The starting design is a 74-residue minibinder that lays a four-stranded sheet and one helix against its target, a SET domain-containing protein from a marine sediment metagenome. None of the binders here has been made or assayed, so every structure and every effect on binding is a prediction.

The target sequence is MADNRDYRVRAFLYIENEGIALGLYDHVLEQKEDAVDINPDTPHAEMRLVEFGDAHIVEYDLAFPPEEQGKARGLFNHSKNINAVKYPDAEEGMQTGYVSLERCGHRIKESCEIIERYDVE

The starting binder is MLKEVLDLLREQGAEIEAAKSSEVEGREYMVAAMKKDGKYYAVGMRYDYEKDDLFIVIHEVSEKEFRRLVRRLR

Folding the sequences together gives this model.
């Protein structure tokens, strides 16, 4: 029997460089188009870019159906490597936070299993 | 609300070296630099007043990263 659990990517990232924060936010927004709600009564497709002093917080919580696993994994990998992927010449500034790739059972909507967690240094 | 979370962390033996908060569109965000049991941590939190939803992430960082964070939060 095929596994039909959704893939969830969650992040909370403190980012000093505005260009990096904006680049990540735009990338997340592009992926949001294919996102689904894990719980029909509690929509999940959330994302925010927040000014935080002279730095930025990018926060998102997106879920993808099993057939879009590649998008979920791509978003997860992009987020953990934001400097290397988006701005090869932009090296200055602190990035720290959290990104996770998770699987969420249809009937266990509030309880997801973490596949991989990465603490962004 | 997030100040109260920091107070609870302090009661559990944490030392908060620096913290900064910001309130945006009905949400409170906080980032803190925390030491506990000889280790260094970054703390990120968000409370959504409308949904009554609290999110907390705590992750260990190197001493070097911790000192950079303290500098940015002050």
């Amino acid at each position: 029997m095929a596994d039909n659990r959704d893939y969830r990517v969650r992040a909370f990232l403190y980012i000093e460089n505005e260009g990096i924060a904006l680049g990540l936010y735009d990338h997340v927004l592009e992926q949001k188009e294919d996102a689904v709600d894990i719980n029909p009564d509690t929509p999940h497709a959330e994302m925010r870019l927040v000014e935080f002093g002279d730095a930025h917080i990018v926060e998102y919580d997106l879920a993808f159906p099993p057939e879009e696993q590649g998008k979920a994994r791509g978003l997860f990998n992009h987020s953990k490597n934001i400097n290397a992927v988006k701005y090869p010449d932009a090296e200055e500034g602190m990035q720290t936070g959290y990104v996770s790739l998770e699987r969420c059972g249809h009937r266990i909507k509030e309880s997801c299993e973490i596949i991989e967690r990465y603490d962004v240094e | 609300m997030l100040k109260e979370v920091l107070d609870l962390l302090r009661e559990q033996g944490a030392e908060i070296e620096a913290a900064k908060s910001s309130e945006v569109e009905g949400r409170e965000y906080m980032v803190a630099a925390m030491k506990k049991d000889g280790k260094y941590y970054a703390v990120g939190m968000r409370y959504d007043y409308e949904k009554d939803d609290l999110f907390i992430v705590i992750h260990e960082v190197s001493e070097k990263e911790f000192r950079r964070l303290v500098r940015r939060l002050r």

In the middle of the interface, the binder's Y29, V31, F55 and V57 cover a largely hydrophobic patch on the target's strands, made of F12, Y14, V50, F52, I57 and Y98. Charged pairs lie around it: binder R46 with target E59, binder K51 with target E46, and binder R72, on the second helix, with target E16 and D54. Each variant is made from the best design so far and compared with it.

We begin with Y to D at position 29, in the binder's second strand, which is predicted to impair binding severely. The tyrosine rests against the target's F12, V50, F52 and I57 while hydrogen bonding to its E59. With aspartate, the calculation finds no reliable bound arrangement, so we cannot describe new contacts. A short, negative side chain probably leaves the hydrophobic patch uncovered and repels E59. Tyrosine stays.

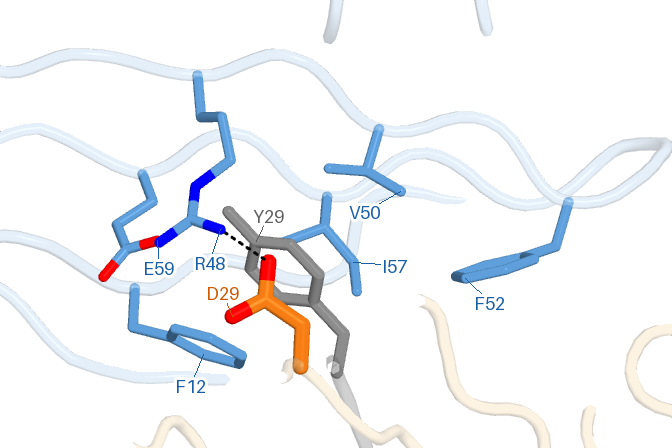
Y to D at binder position 29, with the old side chain in gray, the new one in orange, and target residues including F12, V50, F52, I57 and E59 in blue. Only one of the repeated predictions is pictured each time, with dashes for its possible hydrogen bonds; only those that persist from model to model count as bonds in the text.

On the same strand, R to N at position 27 gives a large predicted loss. The arginine lies against the target's R48, despite their shared positive charge, whereas asparagine hardly reaches it. Arginines can stack their flat ends and long stems, and that contact may be worth more than the repulsion costs. The change is dropped.

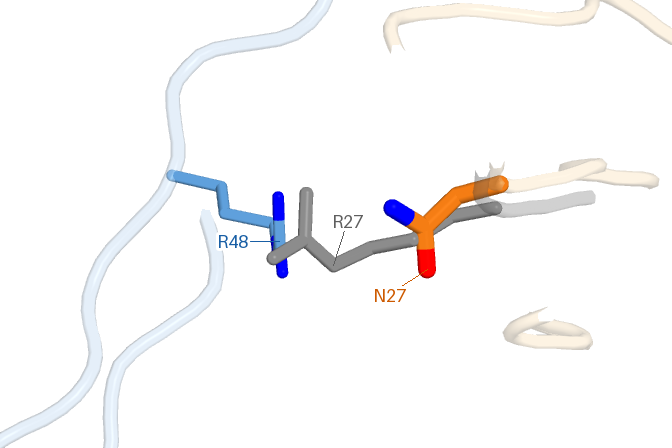
R to N at binder position 27, shown with target R48.

M to Y at position 30 leaves predicted binding about the same. Both side chains only graze the target's F52. Neighbors along a strand point to opposite faces of a sheet, so this residue probably faces away from the surface that the binder's Y29 engages. With nothing gained, methionine remains.

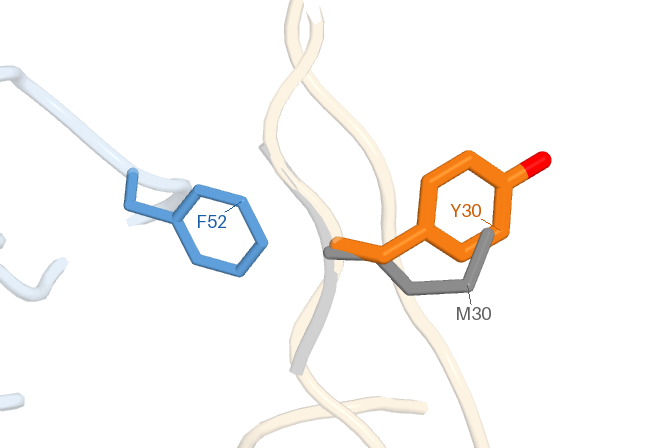
M to Y at binder position 30, shown with target F52.

In the third strand, R to N at position 46 is strongly disfavored by the calculation. Arginine forms a salt bridge with the target's E59. Asparagine still hydrogen bonds to that glutamate, but it is neutral, which suggests that the positive charge matters here. We keep arginine.

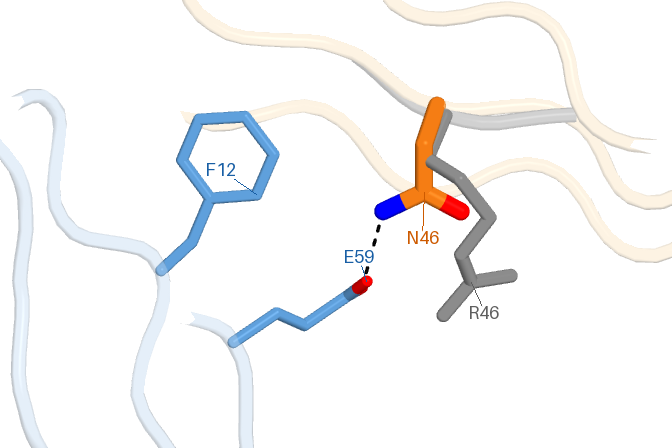
R to N at binder position 46, shown with target F12 and E59.

The variant with R to E at position 27 is predicted to bind much worse. Glutamate replaces the like-charge contact with a salt bridge to the target's R48, which sounds attractive, but the surroundings shift. The binder's Y29 now hydrogen bonds to target R48 instead of E59, its R46 comes up against the same positive R48, and its R72 loses the bridge to target D54. Together with the asparagine result, this suggests that the long arginine supports a local arrangement that one new charge pair cannot replace. Arginine is retained.

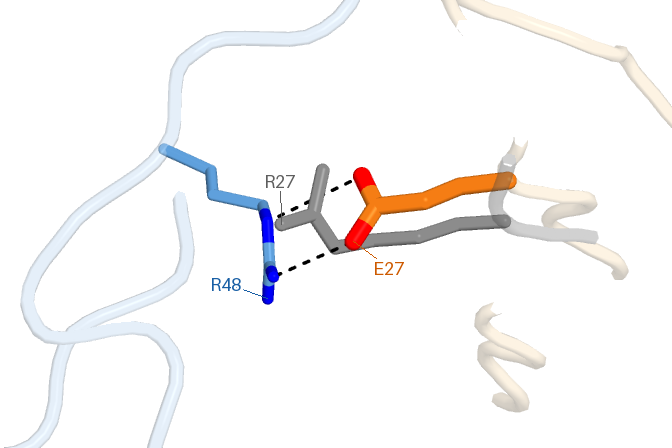
R to E at binder position 27, shown with target R48.

A to L at position 42, in the third strand, is predicted to improve binding. Alanine only brushes the target's T96, while leucine extends to the ring of its Y14. The binder's V24 loses contact with target V50, but the added hydrophobic packing apparently outweighs that. This becomes the best design so far, and L42 is carried forward.

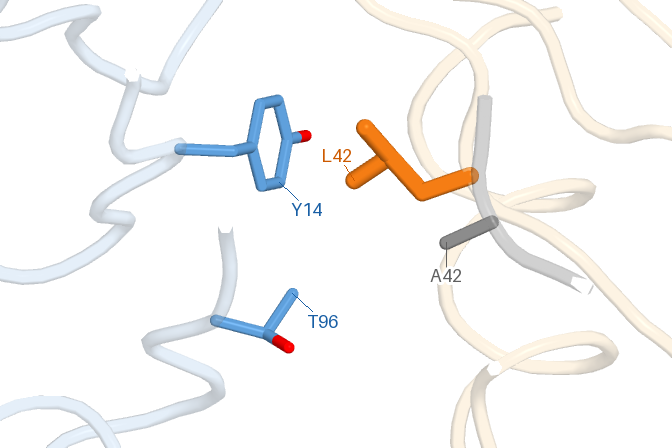
A to L at binder position 42, shown with target Y14 and T96.

In the first strand, S to Y at position 21 brings a large predicted loss. Neither side chain has more than a glancing contact with the target's F52. Elsewhere, binder K20 gains contact with target G53, binder H59 hydrogen bonds to the backbone of target V120, and binder E65 sits near the similarly negative target E121. These shifts do not clearly explain so large an effect. Serine stays.

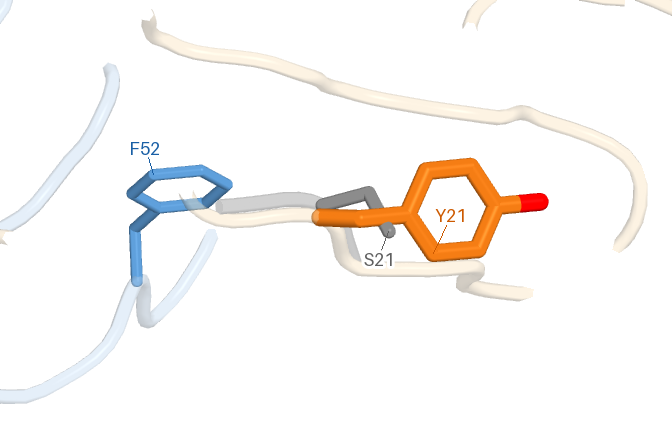
S to Y at binder position 21, shown with target F52.

E to V at position 25, in the loop between the first two strands, is predicted to impair binding. In the best design so far, this glutamate forms a salt bridge with the target's R48. Valine makes no lasting contact, and the binder's Y29 also comes away from target F52, although its H59 gains the hydrogen bond to target V120. The likely cost is the missing charge partner for R48, so glutamate is kept.

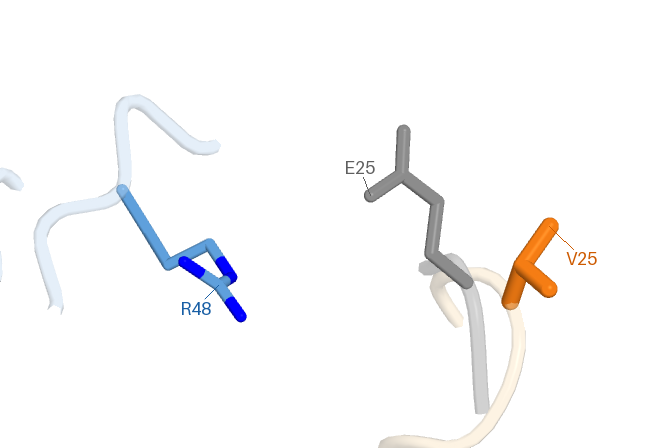
E to V at binder position 25, shown with target R48.

Back in the second strand, V to L at position 31 is heavily disfavored by the calculation. Valine sits against the target's Y14 and F52. Leucine keeps both and adds I57, and the binder's V24 and Y29 gain contacts too. Across the sheet, however, binder F55 leaves target R10, binder V57 leaves target Y98, and the binder's H59 no longer lies against target G97. The longer side chain may act as a wedge, tightening one side while lifting the other. Valine remains.

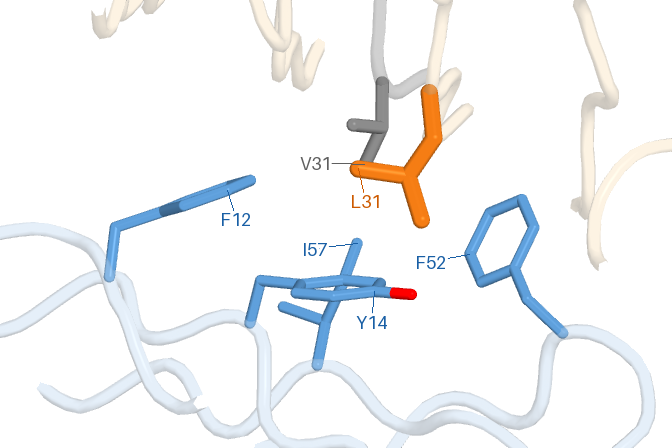
V to L at binder position 31, shown with target F12, Y14, F52 and I57.

With M to F at position 45, in the third strand, the design is predicted to bind worse. Both residues scarcely meet the target's F12, and the only new contact is between binder Y29 and target E59. The interface offers no clear reason for the loss, though a rigid ring might fit the binder's own interior less well. The change is set aside.

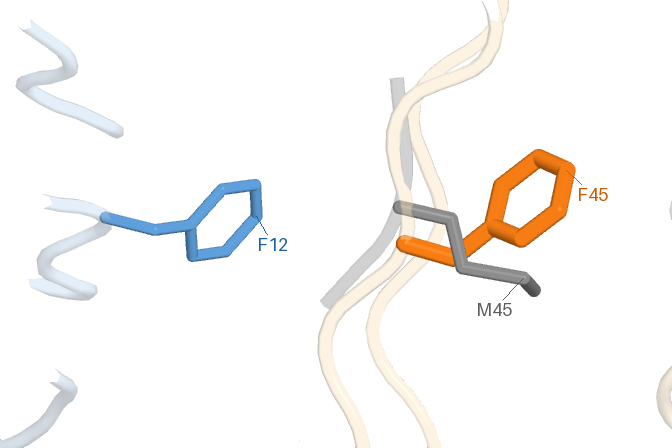
M to F at binder position 45, shown with target F12.

K to S at position 20, in the first strand, gives a predicted loss. Both side chains touch the target's F52, so the contacts alone do not account for it. One possibility is that lysine's long hydrocarbon stem covers the ring better than serine can. Lysine stays.

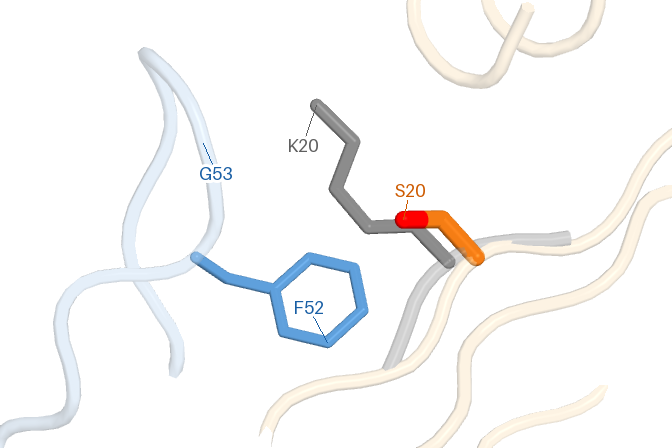
K to S at binder position 20, shown with target F52 and G53.

H to P at position 59, in the loop after the fourth strand, is favored by the calculation. Histidine lies against the target's T96 and G97, hydrogen bonding to T96 and to the backbone of G97. Proline gives up those bonds and nestles against target G97 and D119. The neighboring binder residue, E60, gains a backbone hydrogen bond to D119, although binder E65 comes near the negative target E121. Proline restricts the backbone and may hold the loop in a shape suited to that new bond. P59 joins L42 in the best design so far.

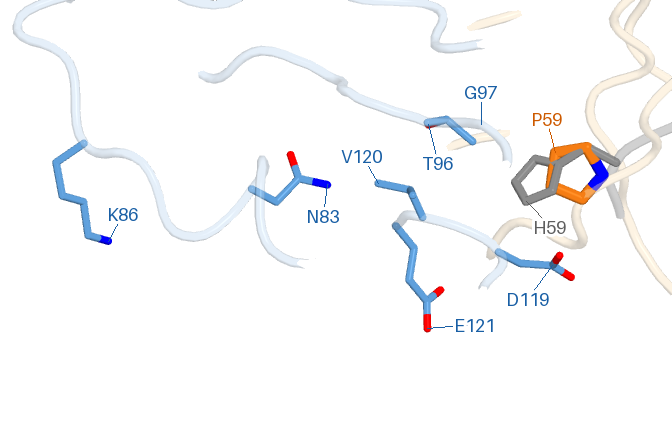
H to P at binder position 59, shown with target residues including T96, G97 and D119.

Y to R at position 29 is predicted to bind far worse. Arginine forms a salt bridge with the target's E59 and still touches V50, but it gives up F12, F52 and I57 and brings positive charge near the target's R48. The binder's R46 also loses its packing against E59, and its E60 loses the backbone bond to target D119. With both charges disfavored at position 29, the broad aromatic ring appears to be what this patch needs. Tyrosine is retained.

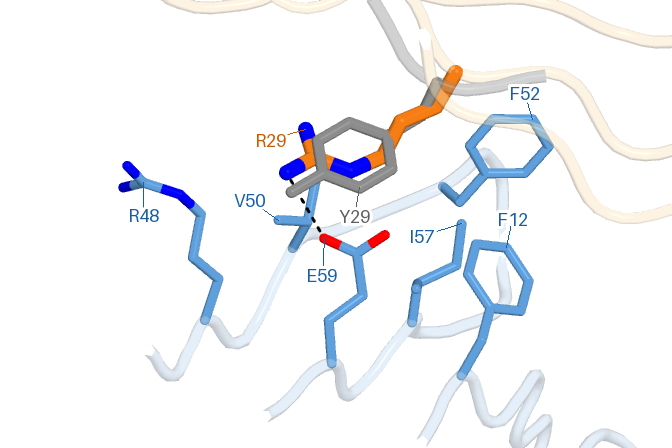
Y to R at binder position 29, shown with target F12, R48, V50, F52, I57 and E59.

On the second helix, R to L at position 72 yields a predicted gain. Arginine lies against the target's E16 and forms salt bridges with E16 and D54. Leucine sacrifices both bridges, stays against E16 and adds the target's Y14. The binder's E65 and R68 lose some contacts as well. Exposed salt bridges compete with water and often contribute little, so covering more of Y14 is plausibly the better exchange. The best design so far now also carries L72.

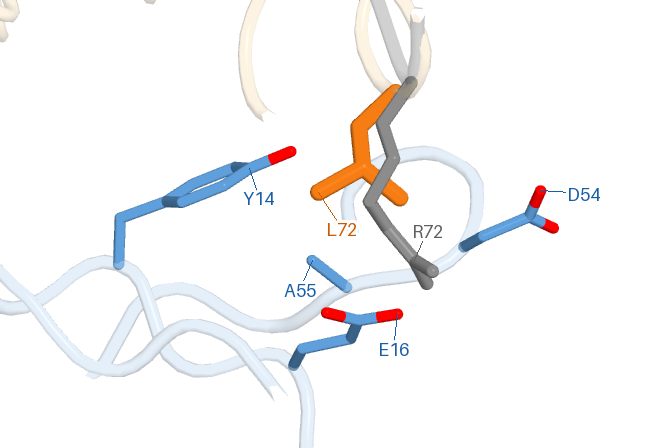
R to L at binder position 72, shown with target Y14, E16 and D54.

S to M at position 21 is predicted to impair binding. Methionine, like serine, only skims the target's F52. Binder K20 gains contact with target G53 and binder L42 with target T96, which leaves the loss unexplained. Both larger residues tried here are disfavored, tyrosine more so, hinting that the position has little room. Serine is kept.

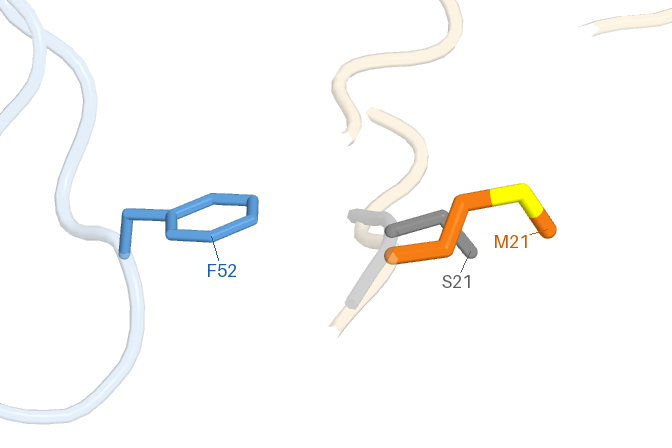
S to M at binder position 21, shown with target F52.

K to E at position 51, in the loop before the fourth strand, is disfavored by the calculation. Lysine forms a salt bridge with the target's E46, while glutamate finds no stable partner, as we might expect when two negative charges face each other. Binder F55 gains contact with target F12, but binder V31 loses it, and binder E60 loses its backbone bond to target D119. Lysine remains.

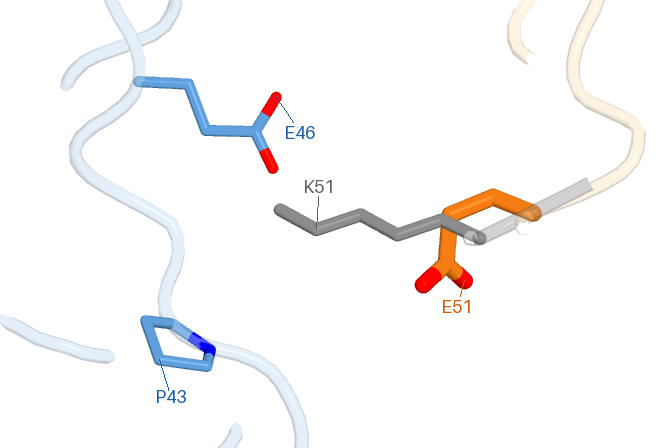
K to E at binder position 51, shown with target P43 and E46.

The best design overall therefore carries three changes: A to L at position 42, H to P at position 59 and R to L at position 72. It is predicted to bind far better than the starting design, and its interface is modelled with confidence.

Its sequence is MLKEVLDLLREQGAEIEAAKSSEVEGREYMVAAMKKDGKYYLVGMRYDYEKDDLFIVIPEVSEKEFRRLVRLLR

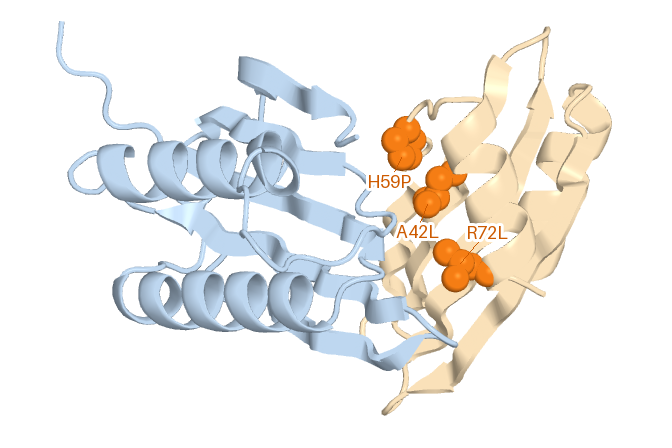
The whole final complex, with the target in pale blue, the binder in pale orange and the side chains that differ from the start as orange spheres.

So what does this target want from a binder? Above all, the predictions favor well-fitted hydrophobic cover for its strands. That means tyrosine at binder position 29, spanning target F12, V50, F52 and I57 while hydrogen bonding to E59, a compact valine at 31, and leucines at 42 and 72 against target Y14. The binder's F55, V57 and L69 extend that surface, though they were never varied. Proline is favored at binder position 59, beside target G97 and D119.

Around this center, the predictions favor positive side chains at binder positions 46 and 51, facing target E59 and E46. The target's R48 is best served by glutamate at binder position 25 and arginine at 27, and its F52 by a long lysine at binder position 20. They argue against charge at binder position 29, shorter side chains at 20 and 27, and extra bulk at 21, 31 and 45. They also caution against adding a salt bridge at the expense of existing packing, an exchange that is disfavored at both 27 and 29.